The target was a lipoprotein from Pseudonocardiaceae.

Target sequence: MAATVALVLAGAPAATAAPESVTKELHIEYGASVFHGTVTFSNRTVTIDGTLHAVGCRFIWGDSYAKSNYLGSGSSKQHCNKNHPIHVPVPADVAGGATLLKVFLDAPGAGQGHTEKWVYRDF

Starting nanobody (the binder), numbered sequentially along the chain: QVQLQESGGGLVQAGGSLRLSCTVSGRTLDTGAMGWFRQAAGKGREFVAAMNLDDGNTYHTDSVKGRFTISKDSAKNTMYLQMNSLKPEDTAVYYCAHGKRLGGFYYPERYDNWGQGTQVTVSS

Here is the predicted structure of the unmutated complex.
Amino acid sequence: MAATVALVLAGAPAATAAPESVTKELHIEYGASVFHGTVTFSNRTVTIDGTLHAVGCRFIWGDSYAKSNYLGSGSSKQHCNKNHPIHVPVPADVAGGATLLKVFLDAPGAGQGHTEKWVYRDF
Amino acid sequence: QVQLQESGGGLVQAGGSLRLSCTVSGRTLDTGAMGWFRQAAGKGREFVAAMNLDDGNTYHTDSVKGRFTISKDSAKNTMYLQMNSLKPEDTAVYYCAHGKRLGGFYYPERYDNWGQGTQVTVSS
């Protein structure tokens, strides 16, 4: 009686589609400067979107990682003393994309300082 | 392997001008960041100017803004620093640098490759 291998489905198990994107909220303060927005993890890019209220001159920029492996970076232009919309694409050109974005709200120049936040795709 | 070579340094009177060149070999000068740093005797390396190679935007430290201009010639794979209205405090060894990372252009640790430096001396 040979009928016991009947578990093999002709259609094969359906591939589970990965989520197209994962969006996380992001809030960063450095002194009186404030960024509020989101980080969106896409298949091969991580994007920072939001509003920067700059007091003084500031950059917002980030480095993307798959686990501990650096993938890419992106930066805003310098913004001084105003509210400005921010859109910063950060490359993450590997299968599955980034699992971590390190984001900096930064004052340019030696010794000026910054705030660093780590944003994880999965928690 | 990426290699950088500065040239164009020398002795100049205060108020004068020099143009430094940074020639890149081993890769095309089209992605990442290029920067100029300087080191005066007994001091650490100080950020001077940088270019985001992806979009062409440039940034200058306040003490050189309006006097120094960073530019590139992609056909020659060369970055330049035009230095006008030179002052004695501009005396230093000038280094060019390249890195694949964007953002934080004023931090030396963001750069992967460095030239050997060229001396600029501004007499009063």

All structures and binding outcomes described here were predicted by computation, and none was measured.

In round 1, Gly103Asp produced much weaker predicted binding. The binder's Gly103, in CDR3, had only grazed target Trp61 and Ser75, and with aspartate in its place the complex could not be modelled reliably. A charged side chain may not have fitted so close to the target surface, or the loop may have needed the backbone freedom of glycine. The starting design remained the current lead.

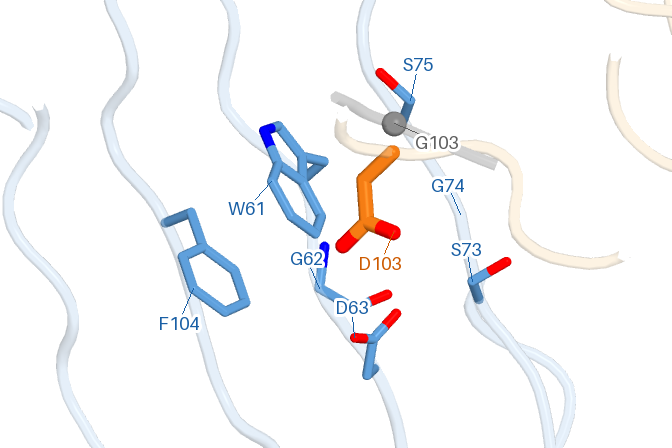
Gly103Asp overlaid on the earlier pose near target Trp61, Asp63 and Ser75, with the old side chain in gray, the new one in orange and target residues in blue. Only one of the repeated predictions is pictured each time, with dashes for its possible hydrogen bonds; a bond that most other predictions lack is treated as absent in the text.

In round 2, the Tyr107Asn variant was predicted to perform far worse against the target than the current lead. This CDR3 tyrosine had rested against target Asp106 and hydrogen-bonded to it, whereas asparagine made no lasting contact. The binder shifted, bringing its Tyr59 against target Lys77 and its Phe105 against target Ser75, evidently without making up the loss. Asparagine can form hydrogen bonds, but probably lacked the reach and ring surface needed here.

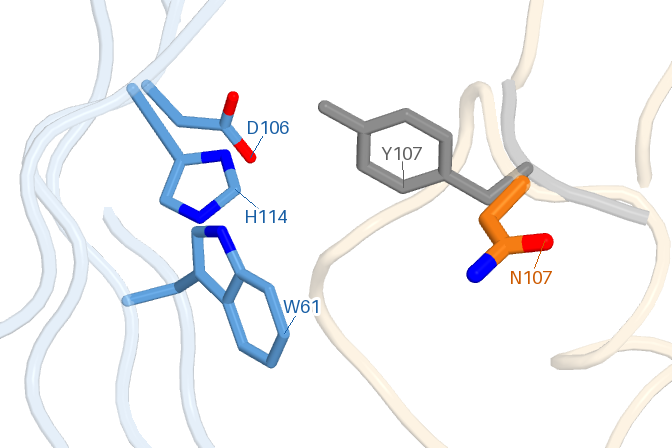
Tyr107Asn with target Trp61, Asp106 and His114.

Round 3 combined Asn57Ser and Tyr106Trp, and the result was a gain in predicted binding. In CDR2, Asn57 had lain against target Lys77, which serine only brushed. In CDR3, tryptophan kept the tyrosine's contacts with target Phe59, Asp106, Pro108 and Gly109 and added Ala107, while giving up the hydrogen bond to Asp106. The broader indole ring plausibly suited this largely nonpolar patch, although this round alone could not apportion the credit. Both changes were carried forward.

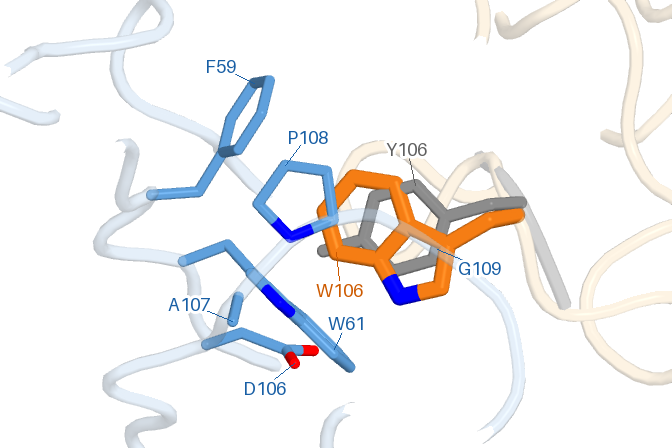
Tyr106Trp with target Phe59, Trp61 and the Asp106 to Gly109 segment.

In round 4, making Asp54Asn improved predicted recognition of the target. Neither residue at this CDR2 position held a consistent contact with the target, so the contacts did not explain the gain. Removing a negative charge while keeping nearly the same shape could have acted through longer-range electrostatics or loop conformation. The change joined the current lead.

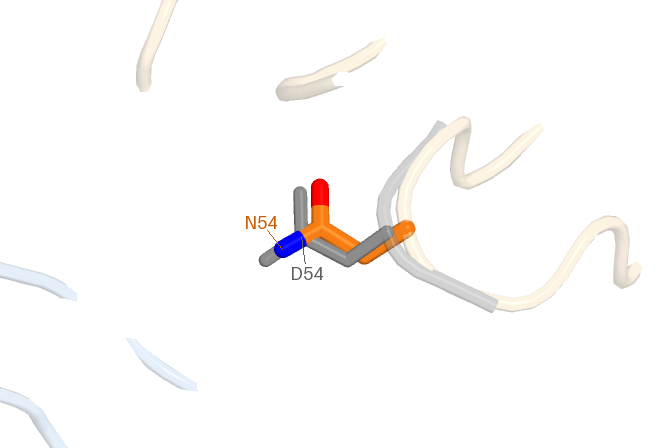
Asp54Asn, with no target residue near enough to be shown.

In round 5, the model suggested that Tyr59Val left affinity higher than before. The binder's Tyr59, in CDR2, had contacted target Phe59 and Gln78. Valine kept Phe59 and exchanged Gln78 for Pro108, while the binder's Ser57 settled against target Lys77. A compact hydrophobic side chain may have fitted better beside the phenylalanine and proline that the binder's Trp106 also covered. This variant became the current lead.

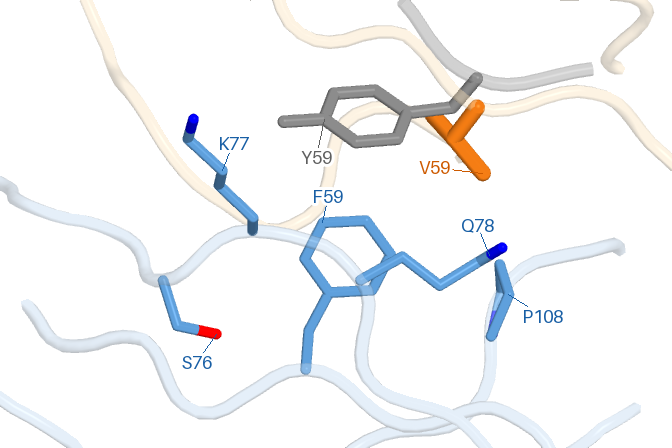
Tyr59Val with target Phe59, Lys77, Gln78 and Pro108.

In round 6, Leu102Ala had essentially no effect on predicted binding. The binder's Leu102, in CDR3, had lain along target Ser73 and Gly74, with a backbone hydrogen bond to Ser73. Alanine only skimmed Ser73, Gly74 and Ser75, but the binder's Arg110 gained a hydrogen bond to Ser73. Either that bond compensated or the leucine had contributed little. The current lead kept Leu102.

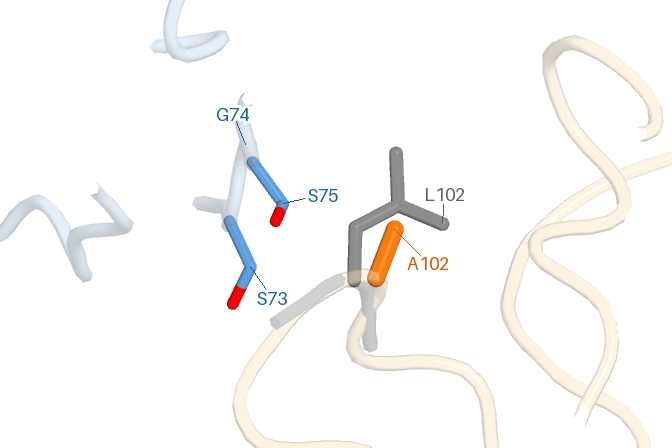
Leu102Ala beside target Ser73, Gly74 and Ser75.

In round 7, Lys100Tyr left predicted binding about the same. Lysine and tyrosine alike made only glancing contact with target Ser73. This CDR3 position appeared to lie at the margin of the interface, where trading a positive charge for an aromatic ring mattered little. The change was not retained.

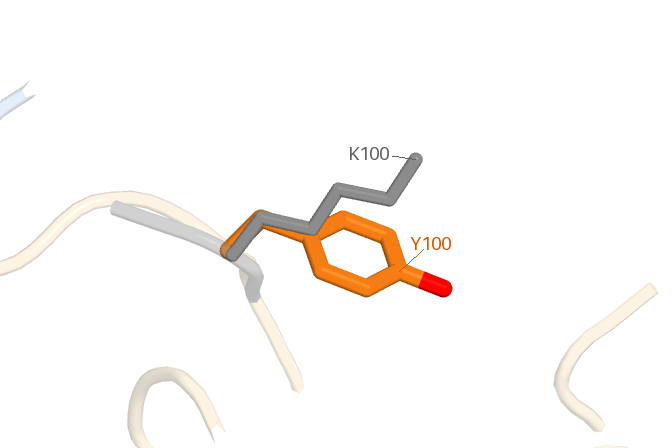
Lys100Tyr, with no target residue close enough to be drawn.

In round 8, the Trp106Gln variant performed worse than the current lead in the predictions. Glutamine hydrogen-bonded to target Asp106 and the backbone of Ala107, but lost the tryptophan's contact with Phe59, Pro108 and Gly109. The binder's Val59 also lost target Phe59 and picked up Gln78. The new polar bonds apparently did not repay the loss of nonpolar contact, and Trp106 stayed.

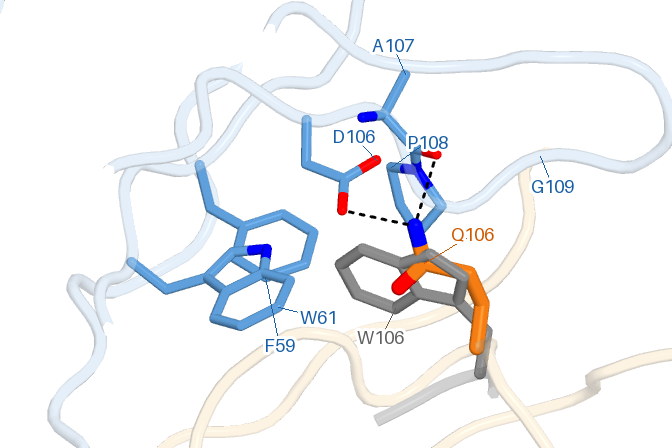
Trp106Gln with target Phe59, Asp106, Ala107 and Pro108.

Round 9 examined the reversion Trp106Tyr, and the result was a large loss of predicted binding. Tyrosine restored the hydrogen bond to target Asp106 and still touched Phe59, Pro108 and Gly109, but no longer reached Ala107. The binder's neighboring Tyr107 also lost its close fit against target Trp61 and Asp106. By isolating one of the round 3 changes, this variant showed that tryptophan mattered in the current lead, perhaps partly by holding its neighbor in position.

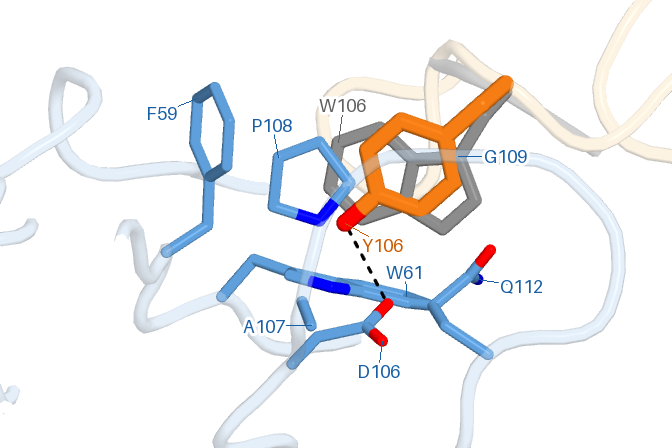
Trp106Tyr with target Phe59, Trp61 and residues Asp106 to Gly109.

In round 10, introducing Gly104Thr caused predicted recognition to deteriorate sharply. The binder's Gly104, in CDR3, had made only light contact with target Trp61, and the threonine variant yielded no dependable binding arrangement. A branched side chain may have crowded the target or restricted the bend of the loop. As at position 103, a residue with little contact was not necessarily free to vary.

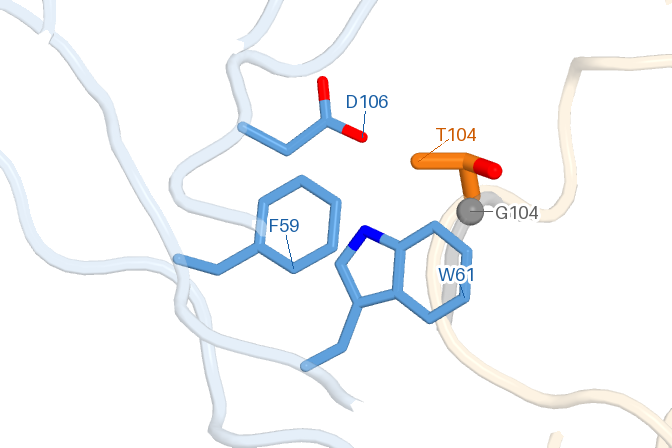
Gly104Thr near target Phe59, Trp61 and Asp106.

In round 11, the model suggested that Gly104Ser together with Tyr107Arg left affinity far lower than before. Serine pressed against target Trp61, which glycine had only grazed. In the current lead, the binder's Tyr107 lay against target Trp61 and Asp106 and hydrogen-bonded to Asp106 and His114; arginine replaced all of this with a salt bridge to Asp106. The binder's Val59 also lost target Pro108. Either change could have been responsible, since other substitutions at both positions had been costly on their own.

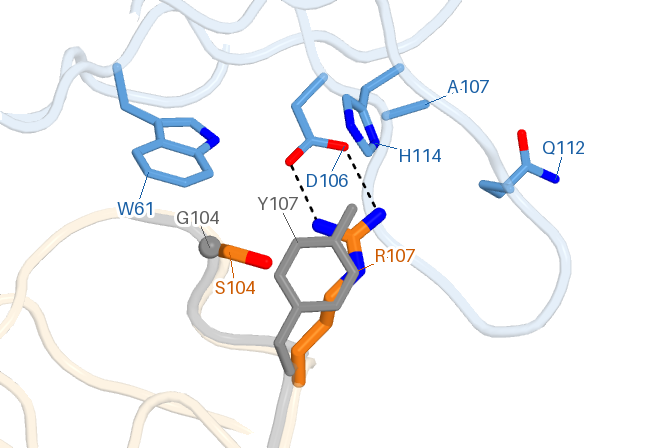
Gly104Ser and Tyr107Arg with target Trp61, Asp106 and His114.

In round 12, Trp106Arg was strongly unfavorable for predicted binding. Arginine formed a salt bridge with target Asp106, hydrogen-bonded to the backbone of Ala107, Gln112 and Gly113, and lay against Pro108 and Gln112. It lacked the tryptophan's contacts with Phe59 and Gly109, however. Even an extensive polar network seemed a poor substitute for the indole, possibly because burying a charge carries a cost in lost hydration.

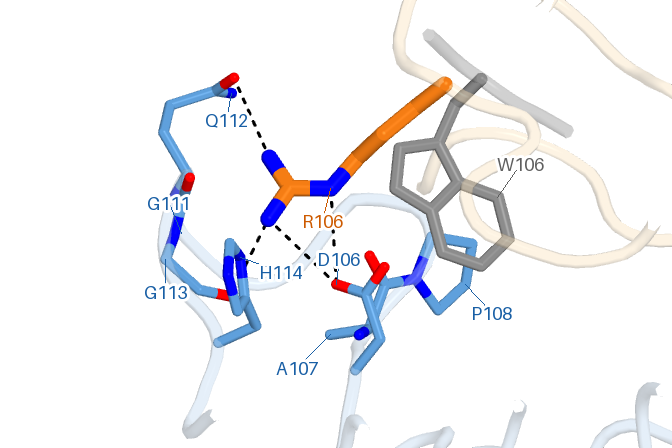
Trp106Arg with target Asp106, Ala107, Pro108, Gln112 and Gly113.

In round 13, Arg110Val produced much weaker predicted binding. The binder's Arg110, in CDR3, had lain against target Trp61 and formed a salt bridge with Asp63, while valine kept no stable contact. The binder's Ser57 and Phe105 also lost their respective contacts with target Lys77 and Ser75. Arginine probably suited this site because it could both cover an aromatic ring and reach a nearby carboxylate, which a short, neutral side chain could not.

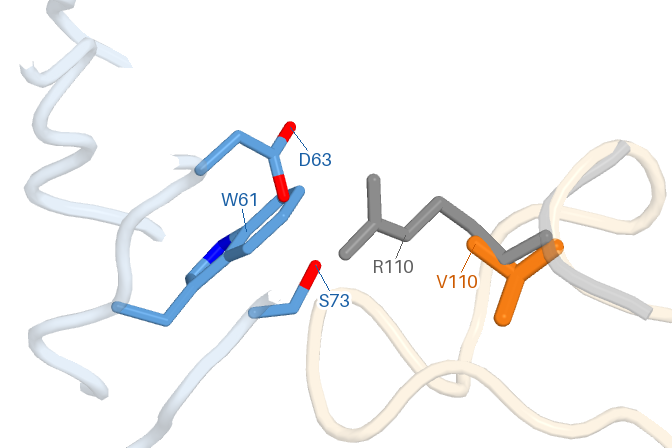
Arg110Val with target Trp61, Asp63 and Ser73.

In round 14, the Trp106Phe variant was predicted to perform far worse than the current lead. Phenylalanine retained target Phe59, Asp106 and Pro108 but not Ala107 or Gly109. The binder's Val59 lost target Pro108, and its Tyr107 lost target Trp61. Aromatic character alone thus appeared insufficient, and only tryptophan had spanned the whole patch from Phe59 to Ala107 and Gly109. The contacts did not explain why glutamine had cost less than either smaller ring.

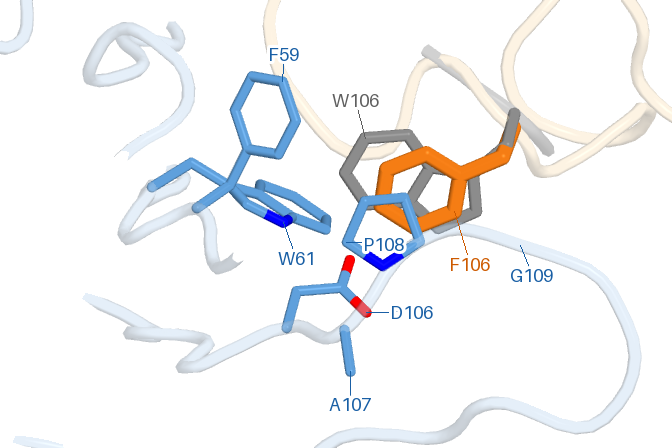
Trp106Phe with target Phe59, Trp61, Ala107, Pro108 and Gly109.

Round 15 examined Ser57Arg, and the result was a loss of predicted binding relative to the current lead. Both residues contacted target Lys77, so the contacts alone did not account for the difference. Placing a long, positively charged side chain beside a lysine may have introduced repulsion. Ser57 was kept.

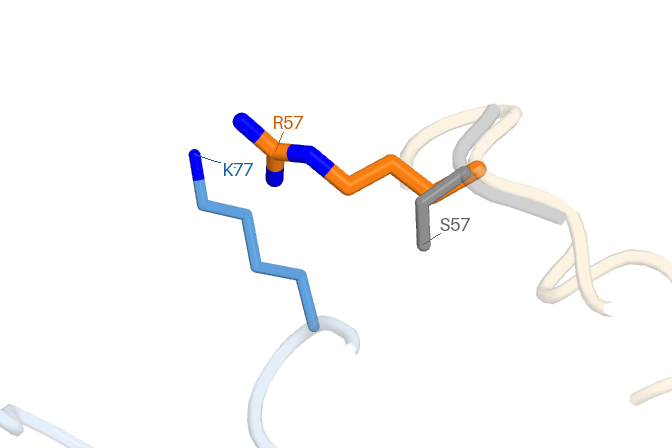
Ser57Arg beside target Lys77.

In round 16, making Ser57Thr and Gly103Asp together caused predicted recognition to deteriorate severely. The binder's Ser57 had rested on target Lys77, and its Gly103 had lain just within reach of target Trp61 and Ser75; the variant could not be placed on the target with any certainty. Gly103Asp alone had done the same in round 1 and was the likelier cause, leaving the effect of threonine unknown.

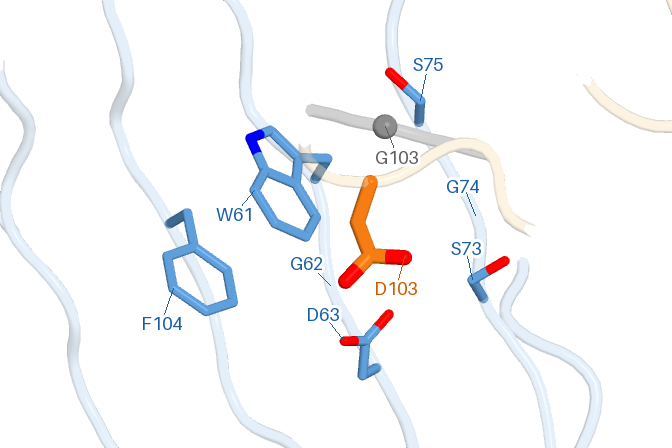
Gly103Asp overlaid on the earlier pose near target Trp61, Asp63 and Ser75.

In round 17, the model suggested that Arg101Tyr left affinity about where it was. In the starting design this CDR3 arginine had formed a salt bridge with target Asp63, but in the current lead it only lay against target Tyr70. Tyrosine preserved that contact, suggesting that a large side chain could serve here without a positive charge. The change was not adopted.

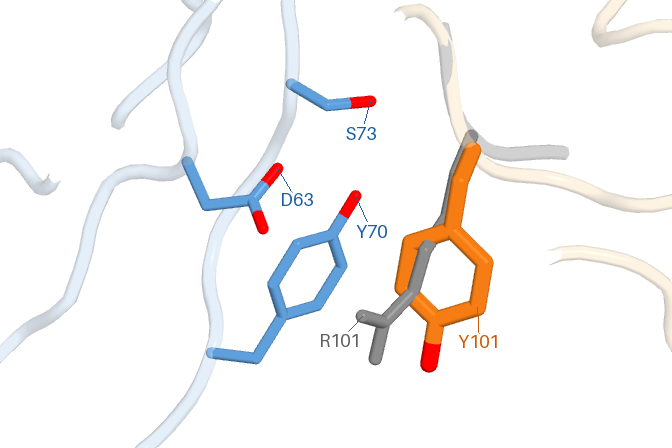
Arg101Tyr with target Asp63, Tyr70 and Ser73.

In round 18, Arg101Glu combined with Gly104Asp was strongly unfavorable for predicted binding. No credible complex was obtained, so nothing could be seen to replace the binder's Arg101 on target Tyr70 or its Gly104 beside target Trp61. Both changes added negative charge opposite a surface bearing Asp63 and Asp106, and one also removed a glycine that had already proved sensitive. Their contributions could not be separated, and neither was kept.

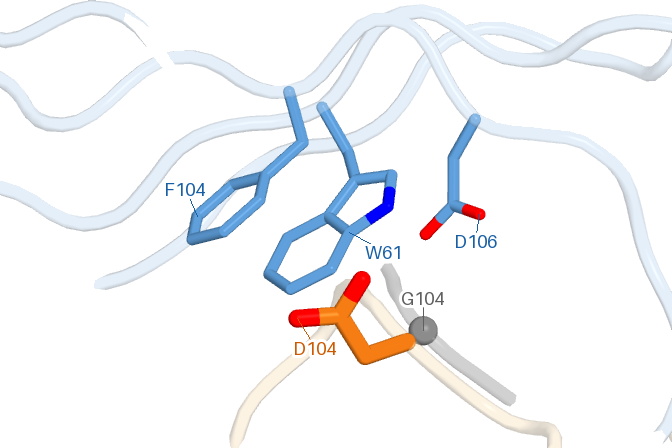
Gly104Asp overlaid on the earlier pose near target Trp61, Phe104 and Asp106.

The best design overall was the one reached in round 5, carrying Asp54Asn, Asn57Ser, Tyr59Val and Tyr106Trp. It was predicted to bind far better than the starting nanobody, and its interface was modelled with confidence.

Final sequence: QVQLQESGGGLVQAGGSLRLSCTVSGRTLDTGAMGWFRQAAGKGREFVAAMNLNDGSTVHTDSVKGRFTISKDSAKNTMYLQMNSLKPEDTAVYYCAHGKRLGGFWYPERYDNWGQGTQVTVSS

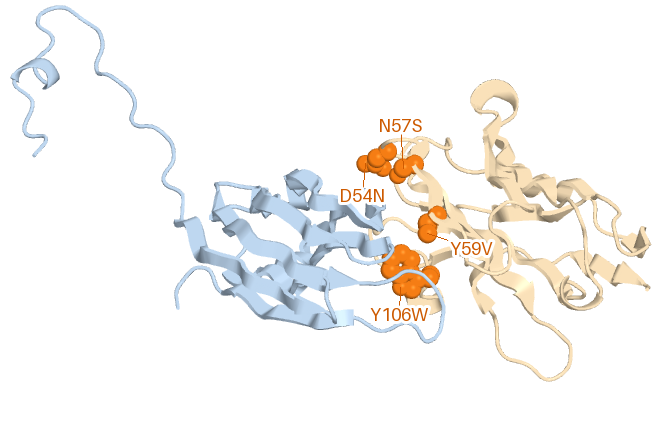
The final complex, with the target in pale blue, the binder in pale orange and side chains that differ from the start as orange spheres.

Overall, the predictions favored an interface carried by binder positions 106, 107 and 110. They called for tryptophan at 106 to cover target Phe59 and the Asp106 to Gly109 segment, tyrosine at 107 to lie against target Trp61 and hydrogen-bond to Asp106 and His114, and arginine at 110 to engage target Trp61 and Asp63. The binder's Phe105, which contacted target Phe59 and Ser75, was never varied. In CDR2, the predictions favored a compact hydrophobic valine at 59 against target Phe59 and Pro108, serine over arginine at 57 beside target Lys77, and asparagine over aspartate at 54. Binder positions 100, 101 and 102 tolerated tyrosine, tyrosine and alanine, respectively, without gain. The predictions argued against replacing the binder's Gly103 or Gly104, adding acidic residues to this part of CDR3, shortening its side chains at 106, 107 or 110, and trading the broad contact of its Trp106 for hydrogen bonds or a salt bridge.